# Sequence changes in a minibinder against a viral eIF4E

The target was eukaryotic translation initiation factor 4E (eIF4E) from Florenciella sp. virus SA2.

Target sequence: MSNCKELKLKNNWTYYLHLHDTRQWDFESYNQIMRFNSVEHAILLNDEIHYDLIKKSMMFLMKEDIKPMWEDINNKEGGCFSFKVINKDIEQVWKEVYFHVIGSTITKQKSHYKNINGITLSPKKKFCILKIWMNDCSLKDPLIFIPIKQLTAEGCIFKKHQPEF

Starting binder sequence: MKEVEERLKKLKKRKKEIEEFFLDIIENGPLSPEVKKELREYLKRILKDFDDVIEVLKKIIKIFER

Folding the sequences together gives this model.
């Protein structure tokens, strides 16, 4: 009981919401709801920001100061792994991905964790799209991630971010 | 939004319950002054963590009211 130190995450994380009906996609249209670096915040946020409560909004969790936009210098040369997750599974899948990403354990090889920039949850009518953002395109095989129940490599697409010119 | 407001009420209630529980142990428990001091500092951090998330829920409510 004596020296109770706050447990820290490896990185700071910034939580953004982008409302489904917002047509703008400039940075100002993203609602930054919290920046955090503690295990206690991570646990409380998972308990209180439930998918069912905010499903009209895209959720973005970005490492450090990385913006939730492909135009960010840390995202420009990268891409996303995209997974389709049916609504009945999304609560458990999000929880496992969320804690493994912020806890720095989502990749089988520790050295690959430096390539992860963030995660996104995008609600659709009958399912959600979960994305894992990568800072480059050198790691395109979803088997770099630890096995997560209901998240299969067969359902995964990796796409490079593309500017619209 | 009704659901986020209900979670906000439950979170505030849980914060109060935790505060009351720890203050009772701190004030009435057979603890040394050094241990009481450390536990008060820990309680402050826990309560701040609750307050930070309470403010997140309030912000979400305002975002969806727009």
């Amino acid at each position: 009981m004596s020296n109770c130190k706050e447990l820290k995450l490896k990185n700071n994380w910034t939580y953004y919401l982008h409302l489904h009906d917002t047509r703008q996609w400039d940075f100002e249209s993203y609602n930054q709801i919290m920046r955090f670096n503690s295990v206690e915040h991570a646990i409380l946020l998972n308990d209180e920001i439930h998918y069912d409560l905010i499903k009209k909004s895209m959720m973005f969790l970005m490492k450090e100061d990385i913006k939730p936009m492909w135009e960010d210098i840390n995202n420009k040369e990268g891409g996303c792994f995209s997974f389709k997750v049916i609504n009945k599974d999304i609560e458990q899948v999000w929880k496992e991905v969320y804690f493994h990403v912020i806890g720095s354990t989502i990749t089988k090889q520790k050295s690959h964790y430096k390539n992860i920039n963030g995660i996104t949850l995008s609600p659709k009518k009958k399912f959600c799209i979960l994305k894992i953002w990568m800072n480059d395109c050198s790691l395109k095989d979803p088997l770099i991630f630890i096995p997560i129940k209901q998240l299969t490599a067969e359902g995964c697409i990796f796409k490079k971010h593309q500017p619209e010119f | 939004m009704k659901e986020v407001e209900e979670r906000l009420k439950k979170l505030k209630k849980r914060k109060k319950e935790i505060e009351e529980f720890f203050l009772d142990i701190i004030e009435n428990g057979p603890l040394s002054p050094e241990v009481k001091k450390e536990l008060r500092e820990y309680l402050k951090r826990i309560l701040k963590d609750f307050d930070d998330v309470i403010e997140v829920l309030k912000k979400i409510i305002k975002i969806f009211e727009r």

All structures and outcomes described here were computed predictions, not laboratory measurements.

## E3G/L11Y/E38L

In the starting binder, Glu3 and Leu11 of helix 1 rested on target Leu53 and Glu48, respectively, while Glu38 of helix 2 grazed the target's N-terminus. The E3G/L11Y/E38L mutant was predicted to perform far worse than the start, which remained the running best. No reliable binding mode emerged. Glycine may have weakened the helix, or tyrosine crowded the interface.

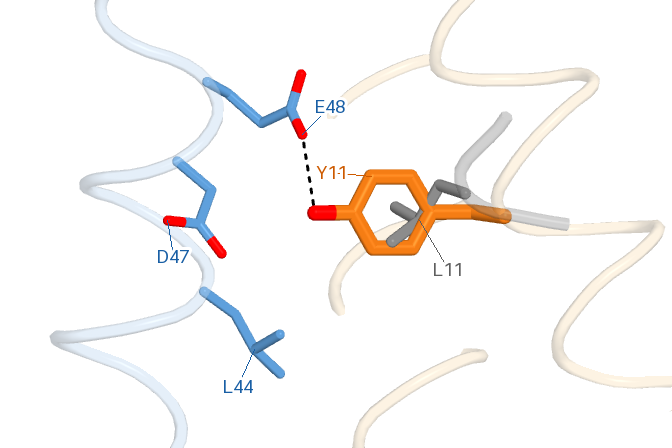
L11Y near target Leu44, Asp47 and Glu48, with the old side chain gray, the new one orange and target residues blue. These views use one predicted model apiece and draw its polar contacts as dashes; the text follows the consensus of the predictions, so the two can differ.

## R14K/I18T

Neither Arg14 nor Ile18, both in binder helix 1, touched the target consistently. Predicted binding under R14K/I18T was preserved, and the changes were not kept. Lys14 only brushed target Glu48 and Thr18 formed no lasting contact, suggesting that neither position mattered much in this design.

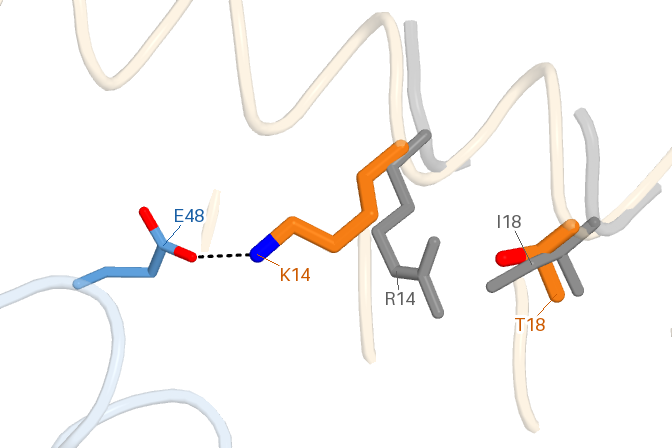
R14K/I18T, shown with target Glu48.

## R7F/I63T

R7F/I63T replaced binder Arg7, which formed a salt bridge with target Glu48, hydrogen-bonded to the Asp47 backbone and lay against Leu53, and binder Ile63, which met target Leu19 and Asn31 from the end of helix 2. The outcome was a steep decline in predicted binding. The mutant could not be placed with confidence, possibly because it had lost both a charge pair and nonpolar surface.

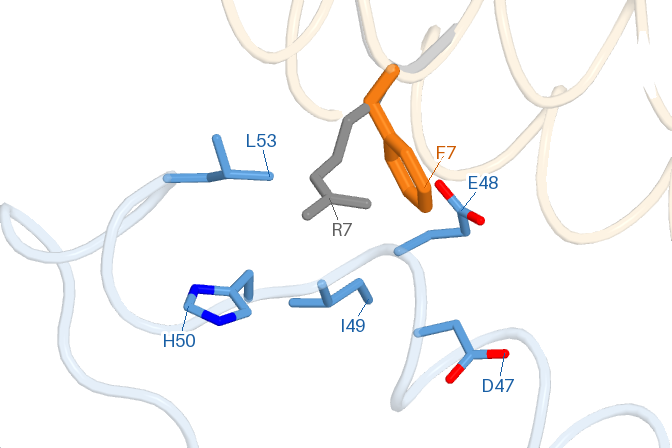
R7F laid onto the earlier design's pose, near target Asp47, Glu48 and Leu53.

## E38K/I63Q

Binder Glu38 skimmed the target's N-terminus, and binder Ile63 leaned on target Leu19 and Asn31. The E38K/I63Q mutant performed far worse than the running best in the predictions, and its position on the target was uncertain. Polar glutamine probably suited Leu19 poorly, although the charge reversal could also have contributed.

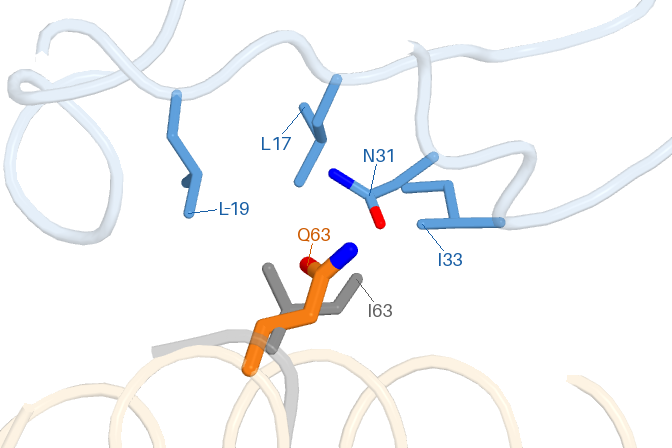
I63Q laid onto the earlier design's pose, near target Leu17, Leu19, Asn31 and Ile33.

## V4M/E38N/V53L/I60Y

Besides the peripheral Glu38, this mutant altered binder Val4 (against target Leu53), Val53 (against target Leu44, Leu45 and Glu48) and Ile60 (against target Leu17, Ile33 and Ile49). Modelled binding under V4M/E38N/V53L/I60Y was severely impaired, with no dependable arrangement of the complex. Each nonpolar side chain had grown, and together they may have exceeded the available space.

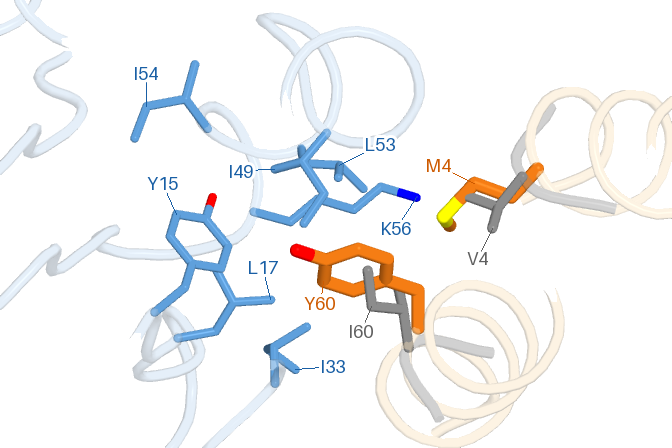
I60Y and V4M, with target Leu17, Ile33, Ile49 and Leu53.

## K37E/D49A/V56A

K37E/D49A/V56A fell entirely within binder helix 2. Lys37 had no regular target partner, Asp49 hydrogen-bonded to target His41 while lying near target Glu6 and Glu40, and Val56 contacted target Ile33, Met34 and Leu45. The outcome for predicted binding was an improvement, and the mutant became the running best.

Ala49 sat against target Glu40 and His41, and Ala56 against target Met34. Binder Arg45, Asp52 and Val53 gained packing with target Glu6, His41 and Met34, respectively, although Arg45 lost a hydrogen bond to the target Cys4 backbone and binder Leu57 drew away from target Glu48. Relief of repulsion between acidic side chains was a likely cause, but D49A was not tested alone.

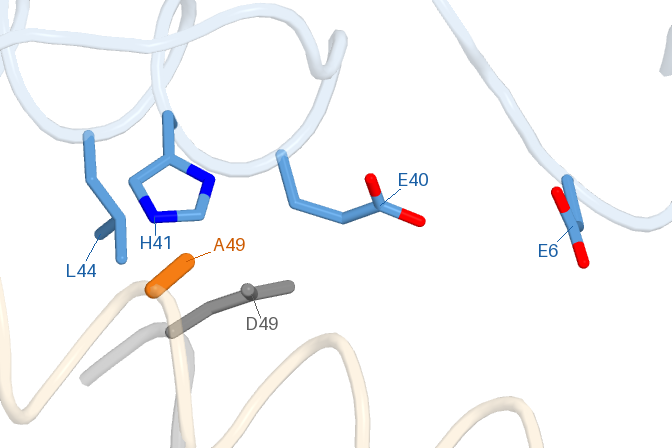
D49A beside target Glu6, Glu40, His41 and Leu44.

## E3Y/R7M/K48R

In the new running best, binder Glu3 and Lys48 lightly touched target Leu53 and His41, respectively, while binder Arg7 paired with target Glu48 and lay along His50 and Leu53. The E3Y/R7M/K48R mutant was predicted to perform on par with that design and was not retained.

Met7 contacted target Glu48 and His50, and Tyr3 lay against target Asp52 and Leu53, hydrogen-bonding to the latter's backbone. Amid gains and losses elsewhere, these contacts may have offset the missing salt bridge.

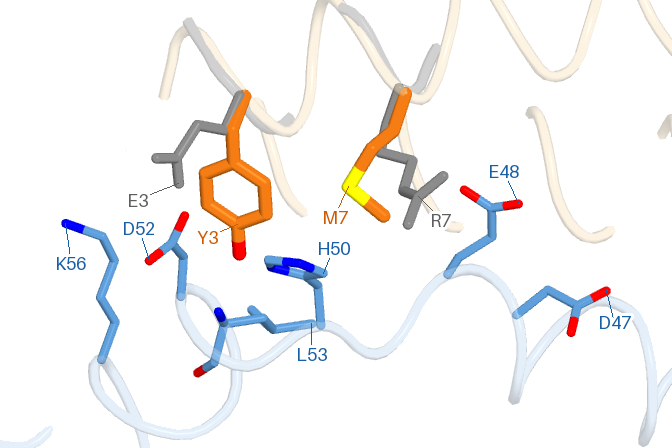
R7M and E3Y near target Glu48, His50, Asp52 and Leu53.

## K48V/I63V

Binder Lys48 only just reached target His41, whereas binder Ile63 rested on target Leu19 and Asn31. Computed binding under K48V/I63V was preserved, leaving the running best in place. Val63 kept the same partners, although binder Lys59 lost its hydrogen bond to the target Gln32 backbone. A smaller branched, nonpolar side chain apparently sufficed at position 63.

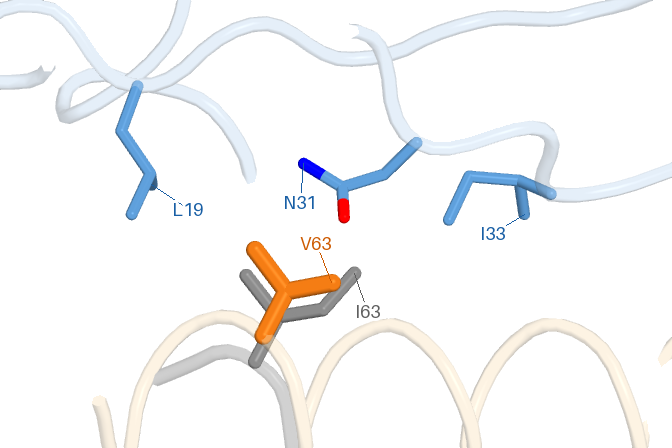
I63V beside target Leu19, Asn31 and Ile33.

## I25L/I46V

I25L/I46V changed binder Ile25, a helix 1 residue without consistent target contact, and binder Ile46, which grazed target Glu40 from helix 2. Predicted binding was essentially unchanged, and the mutant was set aside. The contacts at both positions stayed as they were, as might be expected of conservative changes outside the main interface.

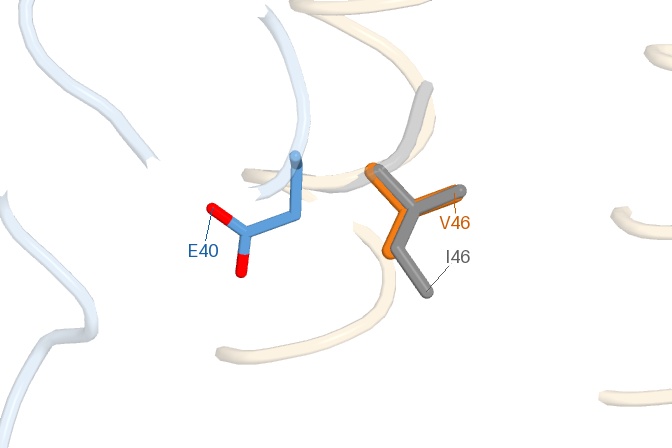
I46V near target Glu40.

## R7W/F50W/I63Y

Large aromatic residues replaced binder Arg7 (salt-bridged to target Glu48), Phe50 (against target Leu44) and Ile63 (against target Leu19 and Asn31). The R7W/F50W/I63Y mutant was predicted to perform far worse than the running best.

Trp7 contacted target His50 and Leu53 but could not form the salt bridge, and Trp50 still met target Leu44. Tyr63 added contact with target Leu17 and a hydrogen bond to the Leu19 backbone. Binder Val53 shifted from target Glu48 to Ile49, suggesting that the bulkier rings disturbed how the helices sat.

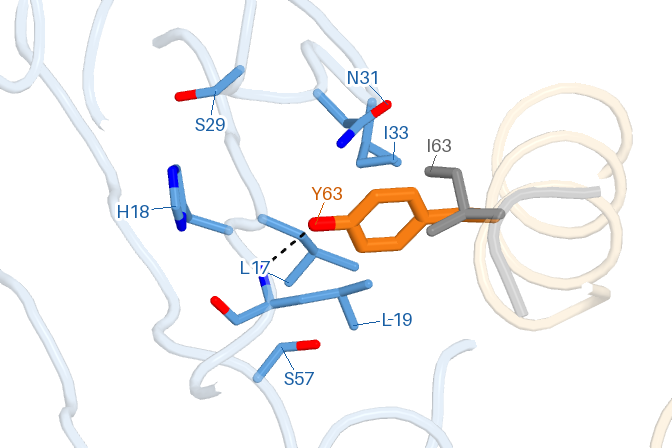
I63Y among target Leu17, Leu19, Asn31 and Ile33.

## A49N/D52L

Binder Ala49 lay against target Glu40 and His41, and binder Asp52 hydrogen-bonded to the same histidine. Predicted binding under A49N/D52L was greatly impaired, and no trustworthy complex was obtained. Leucine could not supply that hydrogen bond, and asparagine may have undone the close fit allowed by alanine.

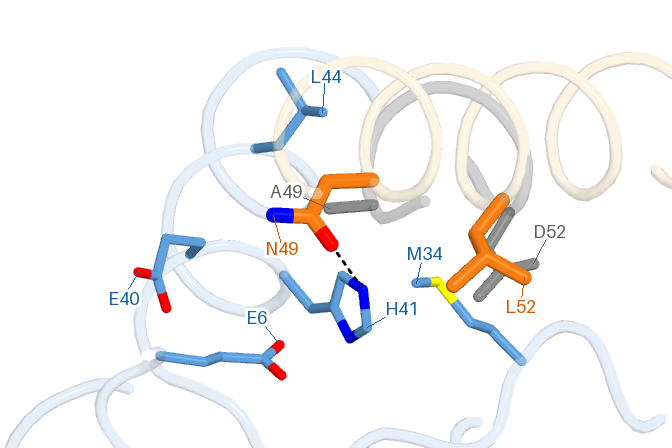
A49N/D52L near target Met34, Glu40 and His41.

## R7L/R45Y/K48Q/D52M

R7L/R45Y/K48Q/D52M removed charges from both binder helices. Arg7 and Arg45 had formed salt bridges with target Glu48 and Glu40, respectively, while target His41 was brushed by binder Lys48 and hydrogen-bonded by binder Asp52. The outcome was a large decline in computed binding, without a well-defined placement. Losing several polar anchors at once probably spoiled the match to this acidic surface.

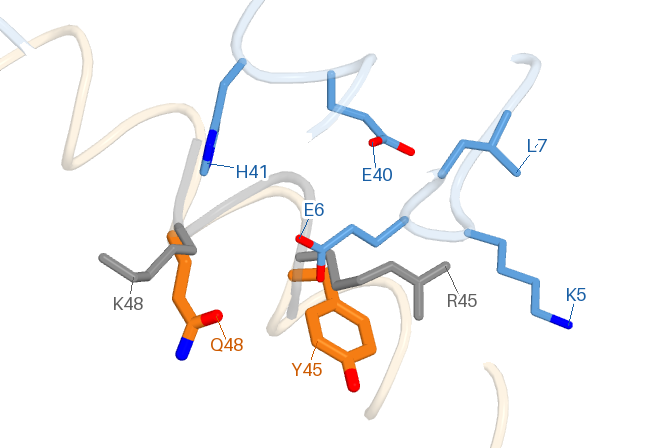
R45Y and K48Q near target Glu6, Glu40 and His41.

## M1N/V4L

At the binder's N-terminal end, Met1 grazed target Leu53 and Val4 rested against it. The M1N/V4L mutant was predicted to perform better than the running best and replaced it.

Asn1 made no lasting contact, while Leu4 stayed on target Leu53 and binder Glu3 now settled against it too. The longer leucine may have covered this nonpolar residue better, although an effect of Asn1 on the start of the helix could not be excluded.

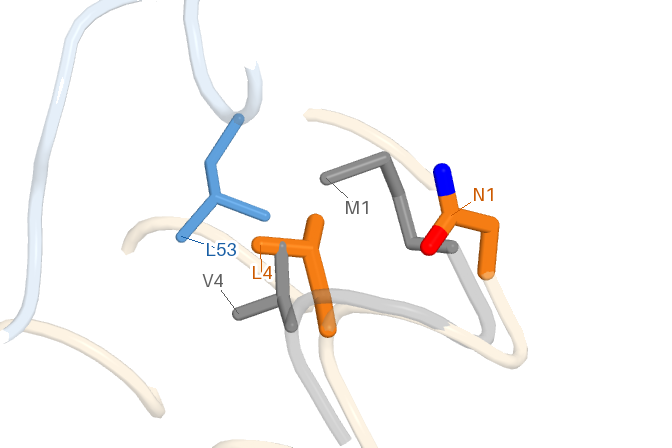
V4L and M1N, shown with target Leu53.

## L4M/R7L/R14H/L57I

Binder Arg7 and Arg14 now both formed salt bridges with target Glu48, binder Leu4 and Arg7 contacted target Leu53, and binder Leu57 skimmed target Ile49. Modelled binding under L4M/R7L/R14H/L57I was impaired.

Met4 remained on target Leu53 and Ile57 engaged target Ile49 more fully, but Leu7 scarcely reached the target and His14 had no consistent contact. Loss of the charge pairing around target Glu48 seemed the likeliest explanation.

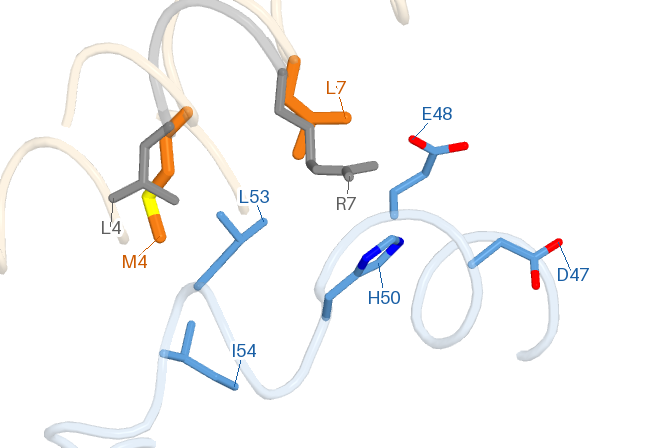
R7L and L4M near target Glu48, His50 and Leu53.

## E5Y/I25L/L31V/V35E

E5Y/I25L/L31V/V35E altered binder Glu5 and Ile25 in helix 1, Leu31 in the connecting loop and Val35 in helix 2, none of which regularly touched the target. The outcome for predicted binding was an improvement, and all four changes were carried forward. The new residues had no regular target partners either, so contacts did not explain the gain. An indirect effect on the binder's fold was possible.

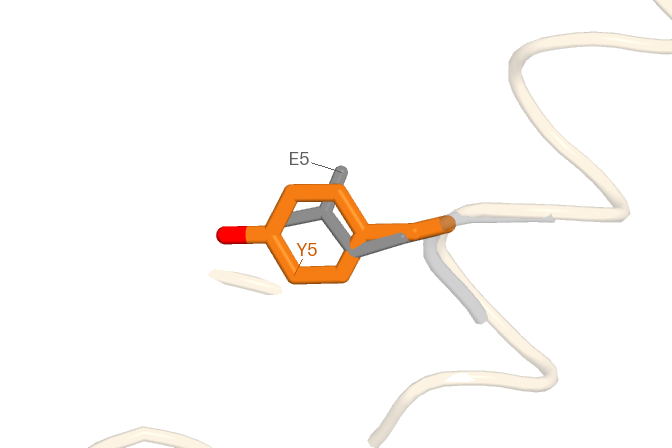
E5Y, with no target residue close enough to be drawn.

## Y42L/F50W/V53A

Along binder helix 2, Tyr42 brushed target Glu40, Phe50 lay on target Leu44, and Val53 sat among target Met34, Leu44 and Glu48. The Y42L/F50W/V53A mutant was predicted to perform far worse than the running best.

Leu42 and Trp50 kept the earlier contacts, but Ala53 reached only target Leu44, and binder Arg7 lost its packing against target Glu48. Alanine may have left a gap, although F50W had also appeared in an earlier mutant that fared badly.

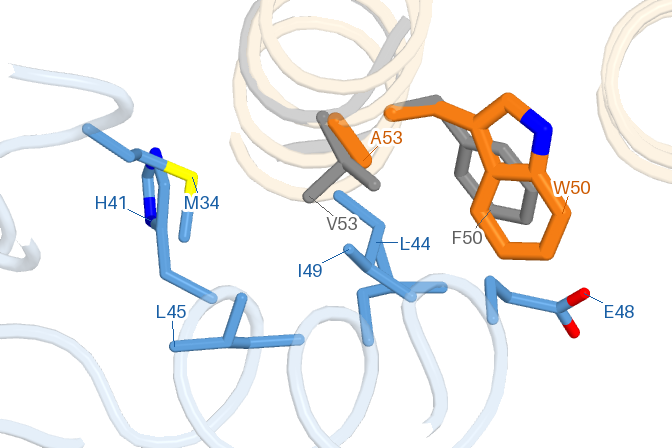
V53A and F50W near target Met34, Leu44 and Glu48.

## R7K/I63Q/F64L

Binder Arg7 paired with target Glu48, touched Leu53 and hydrogen-bonded to His50. Binder Ile63 met target Leu19 and Asn31, and binder Phe64 met target Leu19, Ile54 and Lys56. Computed binding under R7K/I63Q/F64L was strongly impaired.

Lys7 retained the salt bridge but not the hydrogen bond, Gln63 contacted only target Asn31, and Leu64 merely grazed target Leu19 and Leu53. Uncovering the nonpolar patch around Leu19 plausibly contributed to the loss.

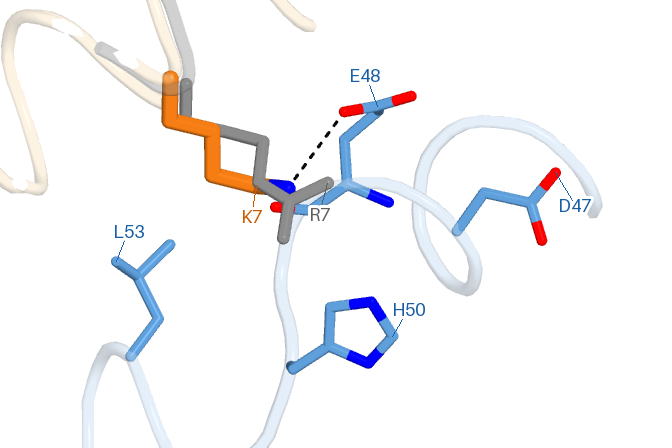
R7K beside target Asp47, Glu48, His50 and Leu53.

## V53M/I60W/I63Q

V53M/I60W/I63Q replaced binder Val53 (against target Met34, Leu44 and Glu48), Ile60 (among target Leu17, Ile33, Ile49 and Ile54) and Ile63 (against target Leu19 and Asn31). The outcome was a sharp decline in predicted binding.

Met53 added contact with target Leu45, and Gln63 hydrogen-bonded to target Asn31. Trp60 gave up target Ile49 and Ile54 while reaching Tyr15, Leu45, Glu48 and Leu53. In helix 1, binder Arg7 gained contacts, but Glu3, Leu4 and Leu11 lost their packing against the target. The added bulk may have displaced that helix.

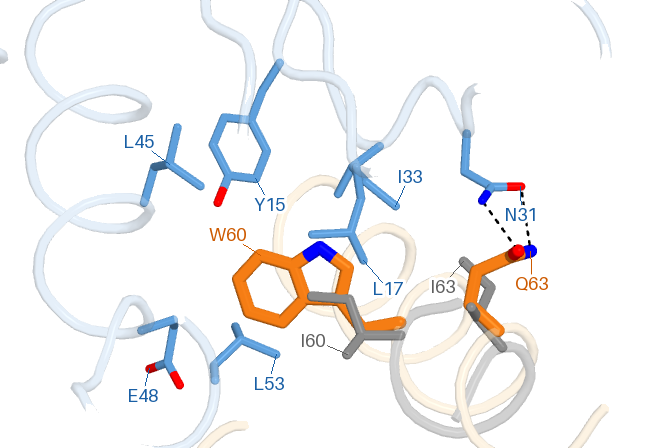
I60W and I63Q near target Tyr15, Leu17, Asn31, Ile33 and Leu53.

## Final design: M1N/V4L/E5Y/I25L/L31V/V35E/K37E/D49A/V56A

The best design overall was predicted to bind far better than the start, with a confidently modelled interface.

Final binder sequence: NKELYERLKKLKKRKKEIEEFFLDLIENGPVSPEEKEELREYLKRILKAFDDVIEALKKIIKIFER

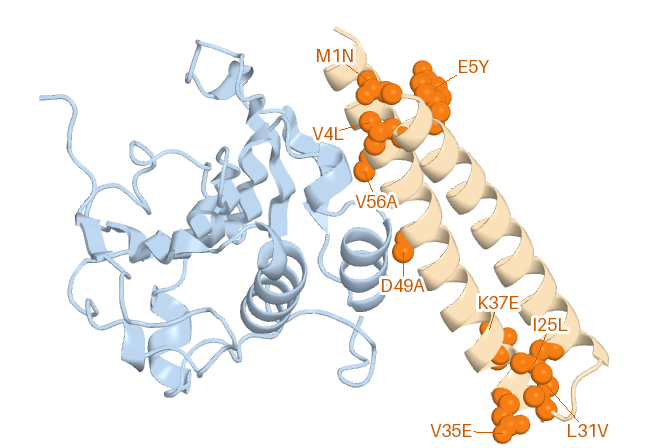
The whole final complex, with the target pale blue, the binder pale orange and side chains that differ from the start as orange spheres.

Because every mutant combined changes, preferences at single positions remained inferences. The predictions favored a closely fitted nonpolar face on binder helix 2: Phe50 and Val53 on target Leu44, Ile60 among target Leu17, Ile33, Ile49 and Ile54, and Phe64 with isoleucine or valine at 63 over target Leu19. Small alanines suited binder positions 49 and 56, and leucine at position 4 suited target Leu53.

Around this face, they favored binder Arg7 and Arg14 paired with target Glu48, binder Arg45 with target Glu40, and binder Asp52 hydrogen-bonded to target His41. Arg7 was replaced without predicted cost only by methionine, alongside E3Y/K48R. The predictions disfavored binders with an acidic residue at 49, a nonpolar one at 52, a polar one at 63, a resized side chain at 53, or larger aromatics at 50, 60 or 63, even when these made additional contacts.